# Designing a minibinder against SLD5

Our target was the DNA replication complex GINS protein SLD5, from Chironomoidea.

Target sequence: MSDDELQLFSEERVSNDGNDSEDMDEELITPQKLLQRIESAWMNEKHSPDILPFQGEMVDLMLGQLAHMEENLEAIDRNDFRKITHKMELERIRFIVASYLRCRLQKLEEFTQHILTEERKRPPDKKRLSDAEVKFAEDFFESVERHFQLLALRHIPPNQDDITKRIVRPNLMSNVFFRVVKSCGTVVNTNDEEVELLEDSQHMLPYQLISDLIIKGDIQLI

Starting binder: MSEAARRIRRLIAEASRAGPRDAFRLFDEAMDLIYEGRESGRLSFDEATELLAELLEALYEYLRNR

This is the structural model for those sequences.
């Protein structure tokens, strides 16, 4: 991030009261750290077979920072070369946030029943979905159920796409590639091999074996 | 604003009003069209930037209730 981009991040440190890293003061986060966390959340969500906890507070804060960056950008002289550089960074950040949200919406549509079933089992402090996401998933599920009811009333067999949308579960044993952020002990692979997770090391293991470590922030999907 | 940009803007508006069965498809299509338009030159850089901001706002409303 350039020095000019730091000027667009101007003003105050942002508050972060959500499911943040143990490495930060829970009350304050710098704009640079906020961007790093959004980028991490995006990469984790993109590469995860299952839905991860929604980083809603960080998205809210990032959208607020984007508004401030746009205001600062307006103040820069039209002929200043820095203006186009800042516009490109602003677009990059918008792309990251939009892509993060799109990944989540895709999973909600693709794995609707699985996501809702698992969410109902979770205690309130372990919820992964926002209220809006739950409502979307419930409405989607109901619309698909109504569709199957209409096909049955007309004696029309469901097609392959209809069946797939109702019963698809993610493959939680799919391998994911990750880097260890903080040394976090050992994991036993499916072949009973112990894999030591040392800081900055990289591994490929089934998602199910390390999913909790992703959520805790000890590892980063890549 | 170009005709391509106006089409994408209408698609974003349609996505915002869509029922749950259509929402992802419409948002995904809008995002893809913004990228295709930027890559092909059918959208100017400013048009693509404005549409992406509109898409982000609409998508945010779907996934974050305030």
């Amino acid at each position: 991030m350039s020095d000019d981009e730091l000027q667009l991040f101007s003003e105050e440190r942002v508050s972060n009261d959500g499911n943040d890293s143990e490495d930060m003061d829970e009350e304050l986060i710098t704009p640079q750290k906020l961007l790093q966390r959004i980028e991490s959340a995006w990469m984790n969500e993109k590469h995860s077979p299952d839905i991860l906890p929604f980083q809603g507070e960080m998205v809210d804060l990032m959208l607020g920072q984007l508004a401030h960056m746009e205001e600062n950008l307006e103040a820069i002289d039209r002929n200043d070369f820095r203006k186009i550089t800042h516009k490109m960074e602003l677009e990059r950040i918008r792309f990251i946030v939009a892509s993060y949200l799109r990944c989540r919406l895709q999973k909600l549509e693709e794995f609707t029943q699985h996501i809702l079933t698992e969410e109902r089992k979770r205690p309130p402090d372990k919820k992964r979905l926002s209220d809006a996401e739950v409502k979307f998933a419930e409405d989607f599920f109901e619309s698909v159920e109504r569709h199957f009811q209409l096909l049955a009333l007309r004696h029309i067999p469901p097609n392959q796409d209809d069946i797939t949308k109702r019963i698809v579960r993610p493959n939680l044993m799919s391998n994911v590639f990750f880097r260890v952020v903080k040394s976090c002990g050992t994991v036993v692979n499916t072949n009973d091999e112990e894999v030591e997770l040392l800081e900055d090391s990289q591994h490929m293991l089934p998602y199910q074996l390390i999913s909790d470590l992703i959520i805790k922030g000890d590892i980063q999907l890549i | 604003m170009s005709e391509a940009a106006r089409r994408i803007r209408r698609l974003i508006a349609e996505a915002s009003r869509a029922g749950p069965r259509d929402a992802f498809r419409l948002f995904d299509e809008a995002m893809d069209l913004i990228y295709e338009g930027r890559e092909s030159g059918r959208l100017s850089f400013d048009e693509a930037t404005e549409l992406l901001a509109e898409l982000l706002e609409a998508l945010y409303e779907y996934l974050r209730n305030r």

Every structure and every effect on binding here came from a prediction model, not from a laboratory test.

## 1. F24W

Following F24W, the target was predicted to be bound worse than by the starting design. On the binder's second helix, F24 had rested against the target's R102, L105, Q106 and E109. With tryptophan there, the model could not place the binder reliably, perhaps because the larger ring did not fit.

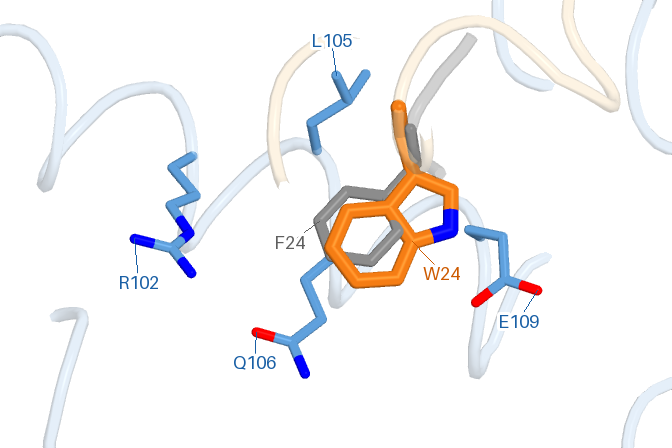
F24W beside target R102, L105, Q106 and E109, with the old side chain gray, the new one orange and target residues blue. The close-ups each come from a single predicted structure, whose polar contacts are dashed; only those that persist from model to model count as bonds in the text.

## 2. L56E

As for L56E, this binder was predicted to hold the target far more loosely than the running best. L56, on the third helix, had nestled among the target's L63, R94, V97 and A98. Glutamate left no trustworthy pose, probably because burying a charge in such greasy surroundings is costly.

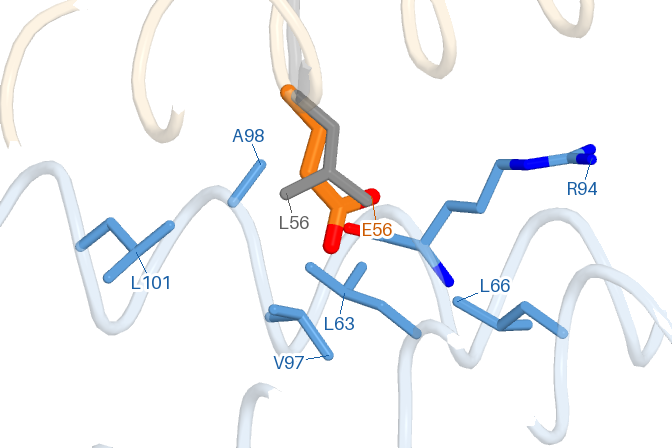
L56E laid onto the earlier pose, near target L63, R94, V97 and A98.

## 3. Y60S

Against the target, Y60S made for a better predicted binder. The third-helix tyrosine had touched the target's V59, L63 and L101 and hydrogen-bonded to its D60, whereas serine only grazed L63 and L101. So we lost contacts and still gained. The ring may have crowded the interface, though the contacts alone cannot tell us. Y60S joined the running best.

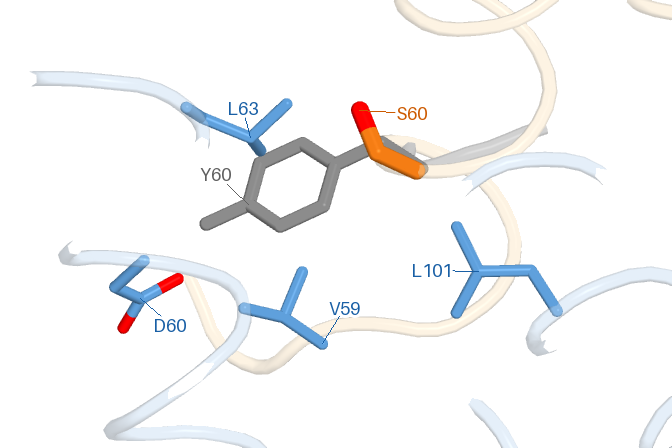
Y60S with target V59, D60, L63 and L101.

## 4. L63I

After L63I, predicted binding was weaker than for the running best. Near the end of the binder's third helix, both side chains met the target's L101, L105 and E133, and the backbone kept its hydrogen bond to S130. The contacts therefore offer no explanation, although isoleucine branches closer to the backbone and tends to suit helices less well.

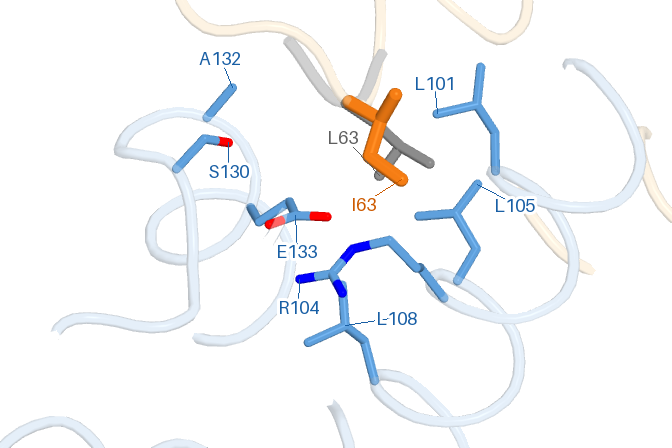
L63I with target L101, L105, S130 and E133.

## 5. Y62F

With Y62F, the binder gripped the target more loosely in the model. This third-helix ring still met the target's F136 and now reached L105 too. But look elsewhere: binder R21 lost target S143, binder L52 lost target E91, and binder L59 lost target R102. Removing the hydroxyl may have shifted how the whole binder sat.

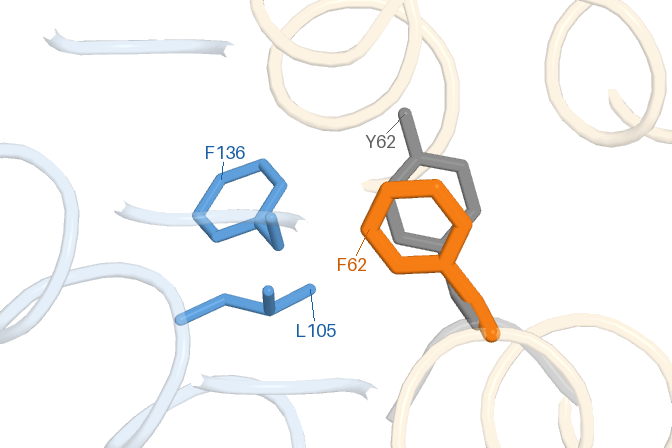
Y62F with target L105 and F136.

## 6. M31N

M31N made for a much worse predicted binder. From the second helix, methionine had lain across the target's F95, A98, S99 and R102. Asparagine gave no dependable placement. Short and polar, it presumably could not cover that patch as a long, flexible, nonpolar side chain had.

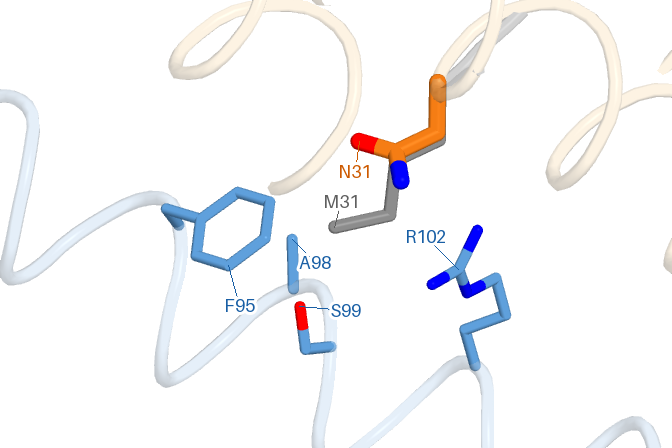
M31N laid onto the earlier pose, near target F95, A98, S99 and R102.

## 7. A53Y

Following A53Y, the target was expected to be bound far worse than by the running best. This small third-helix residue had sat against the target's R94. With tyrosine, the docking became uncertain, which suggests there was little room for a ring.

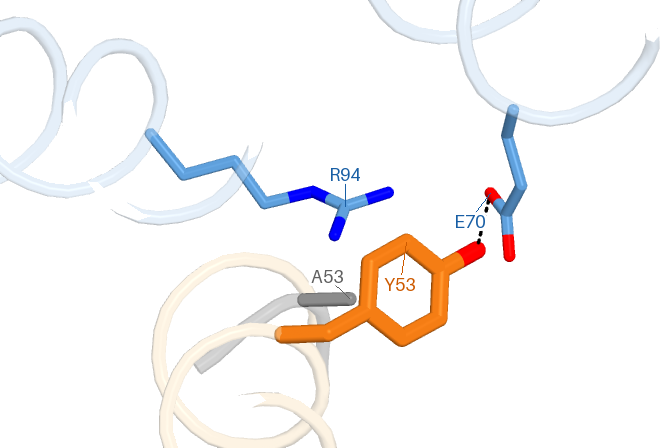
A53Y with target E70 and R94.

## 8. S60P

Turning to S60P, we saw a much looser predicted hold on the target. The binder's serine had only brushed target L63 and L101, yet proline left the model unsure of the pose. The likely cause was the backbone: proline lacks the amide hydrogen that helical bonding needs and could have kinked the third helix.

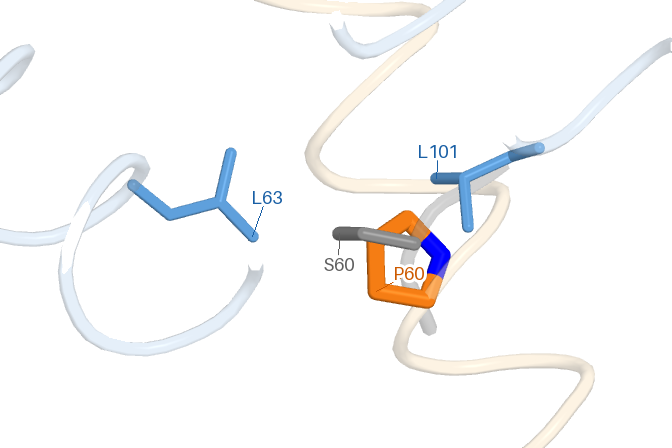
S60P with target L63 and L101.

## 9. F45N

In the prediction, F45N made for a far worse binder. Early in the third helix, F45 had leaned on the target's K87, M88 and E91. No convincing pose emerged with asparagine. Even charged residues have nonpolar stems, and the flat ring probably covered those, along with M88, in a way a small amide could not.

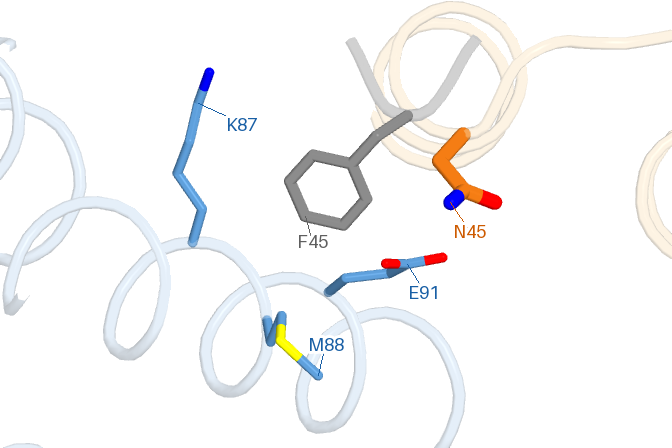
F45N with target K87, M88 and E91.

## 10. D32Y

After D32Y, the target was predicted to be bound better than by the running best. The second-helix aspartate had formed a salt bridge with the target's R102, while tyrosine made no lasting contact with the target. That bridge was evidently dispensable, but the contacts do not explain the gain. We carried D32Y forward alongside Y60S.

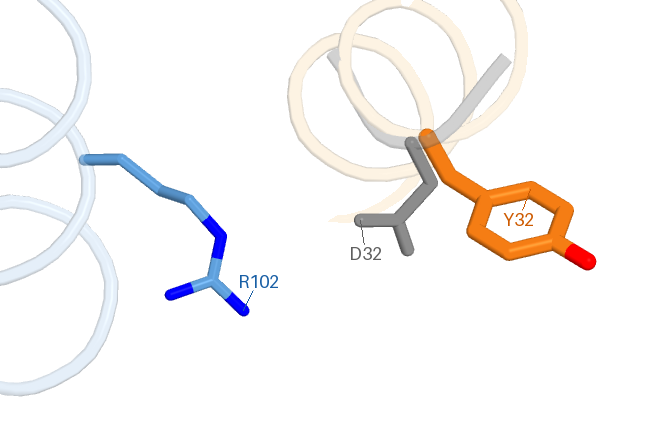
D32Y with target R102.

## 11. F45M

With F45M, the modelled binding was far looser than for the running best. The binder's F45 had touched target I84, K87 and M88. Methionine turned up beside R102, L105 and Q106 instead, because the binder had adopted a different pose. Taken with F45N, this suggests that the original arrangement needed the ring's shape, and that being nonpolar was not enough.

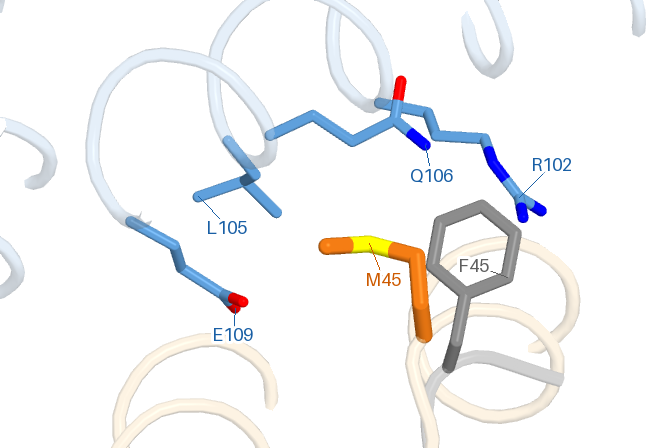
F45M with the old binder laid onto the new pose, near target R102, L105, Q106 and E109.

## 12. R64Q

Against the target, R64Q made for a better binder in the model. At the end of the third helix, arginine had touched the target's F54 and L63 and formed a salt bridge with its D60. Glutamine kept F54, gave up L63 and hydrogen-bonded to D60. A shorter, neutral side chain may have fitted this edge more comfortably. R64Q became part of the running best.

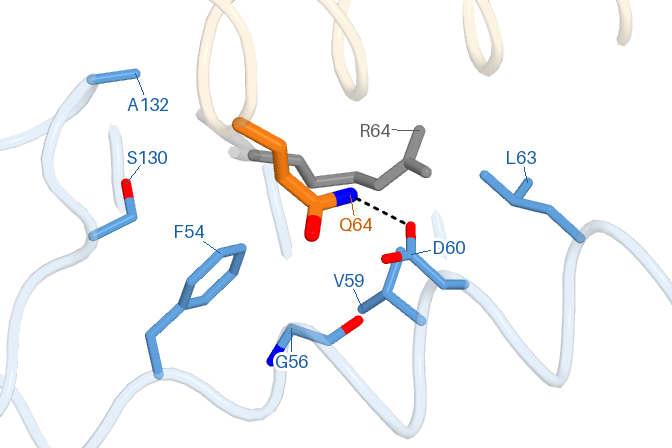
R64Q with target F54, D60 and L63.

## 13. L59T

Following L59T, predicted binding fell far below that of the running best. On the third helix, L59 had fitted against the target's A98, L101 and R102. Threonine yielded no reliable complex, plausibly because it left a gap and brought a hydroxyl into a largely nonpolar spot.

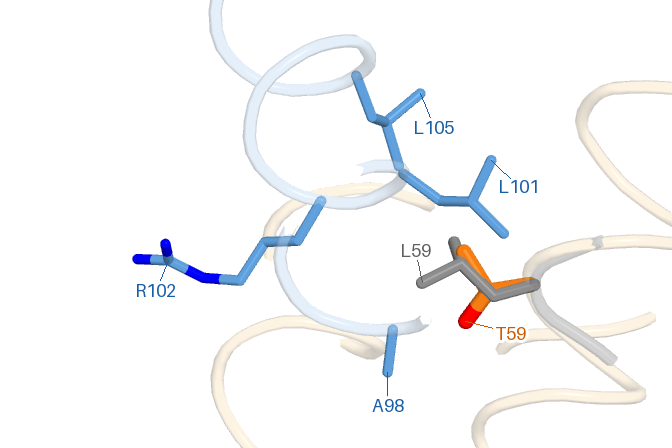
L59T with target A98, L101, R102 and L105.

## 14. D28R

As for D28R, the binder was expected to hold the target much more loosely. D28, on the second helix, had made a salt bridge with the target's R102. With the charge reversed, the model could not settle on a pose. We had probably traded attraction for repulsion.

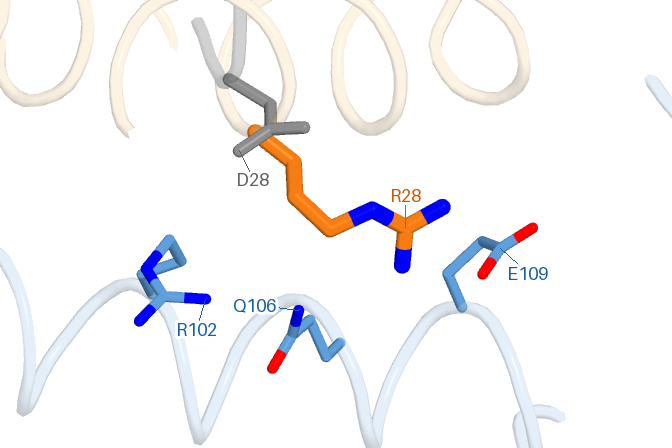
D28R with target R102, Q106 and E109.

## 15. F27R

F27R made for a far worse predicted binder. This second-helix ring had only skimmed the target's L105, yet arginine left the binder without a credible placement. So light a contact hardly explains that. F27 may have supported the binder's own fold, or the new charge may have been unwelcome near target R102.

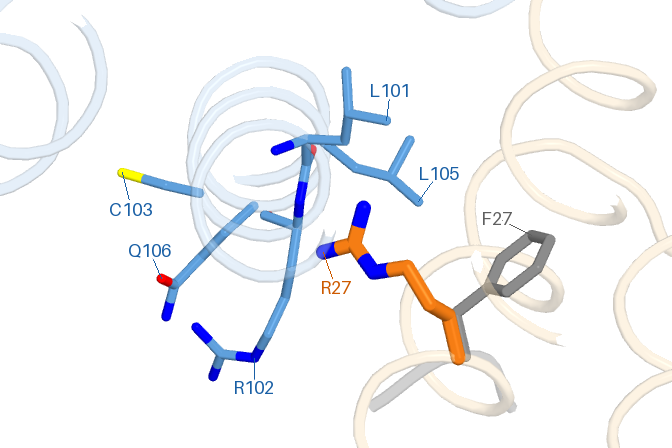
F27R laid onto the earlier pose, near target L101, R102 and L105.

## What this target wants

The best design carried D32Y, Y60S and R64Q. It was predicted to bind far better than the starting design, with a confidently modelled interface.

Final binder: MSEAARRIRRLIAEASRAGPRDAFRLFDEAMYLIYEGRESGRLSFDEATELLAELLEALSEYLQNR

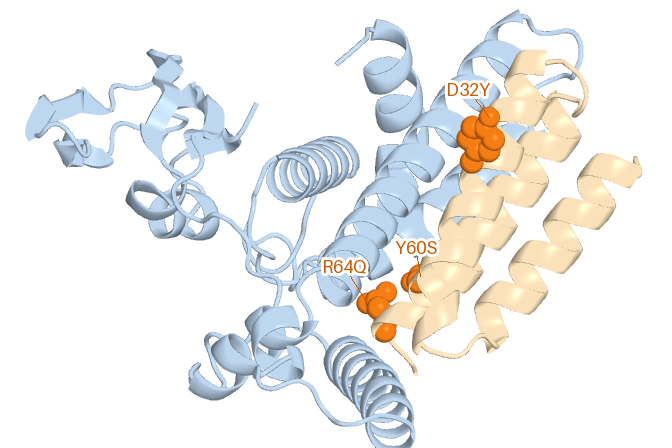
The final complex, with the target pale blue, the binder pale orange and side chains that differ from the start as orange spheres.

So what did the predictions favor? First came a nonpolar center, with binder M31, L56 and L59 covering the target helix around F95, A98 and L101. Shape seemed to matter around that center: the binder did best with phenylalanine at 24, 27 and 45, tyrosine at 62, leucine at 63 and little bulk at 53.

The model also favored keeping the acidic binder D28 opposite target R102. Other salt bridges could go, since tyrosine did better at binder position 32, as did neutral glutamine at 64, facing target D60. At binder position 60, a small serine was preferred to tyrosine.

The predictions argued against polar or charged replacements in the nonpolar center, larger rings at binder positions 24 and 53, arginine at 27 or 28, and proline within the third helix.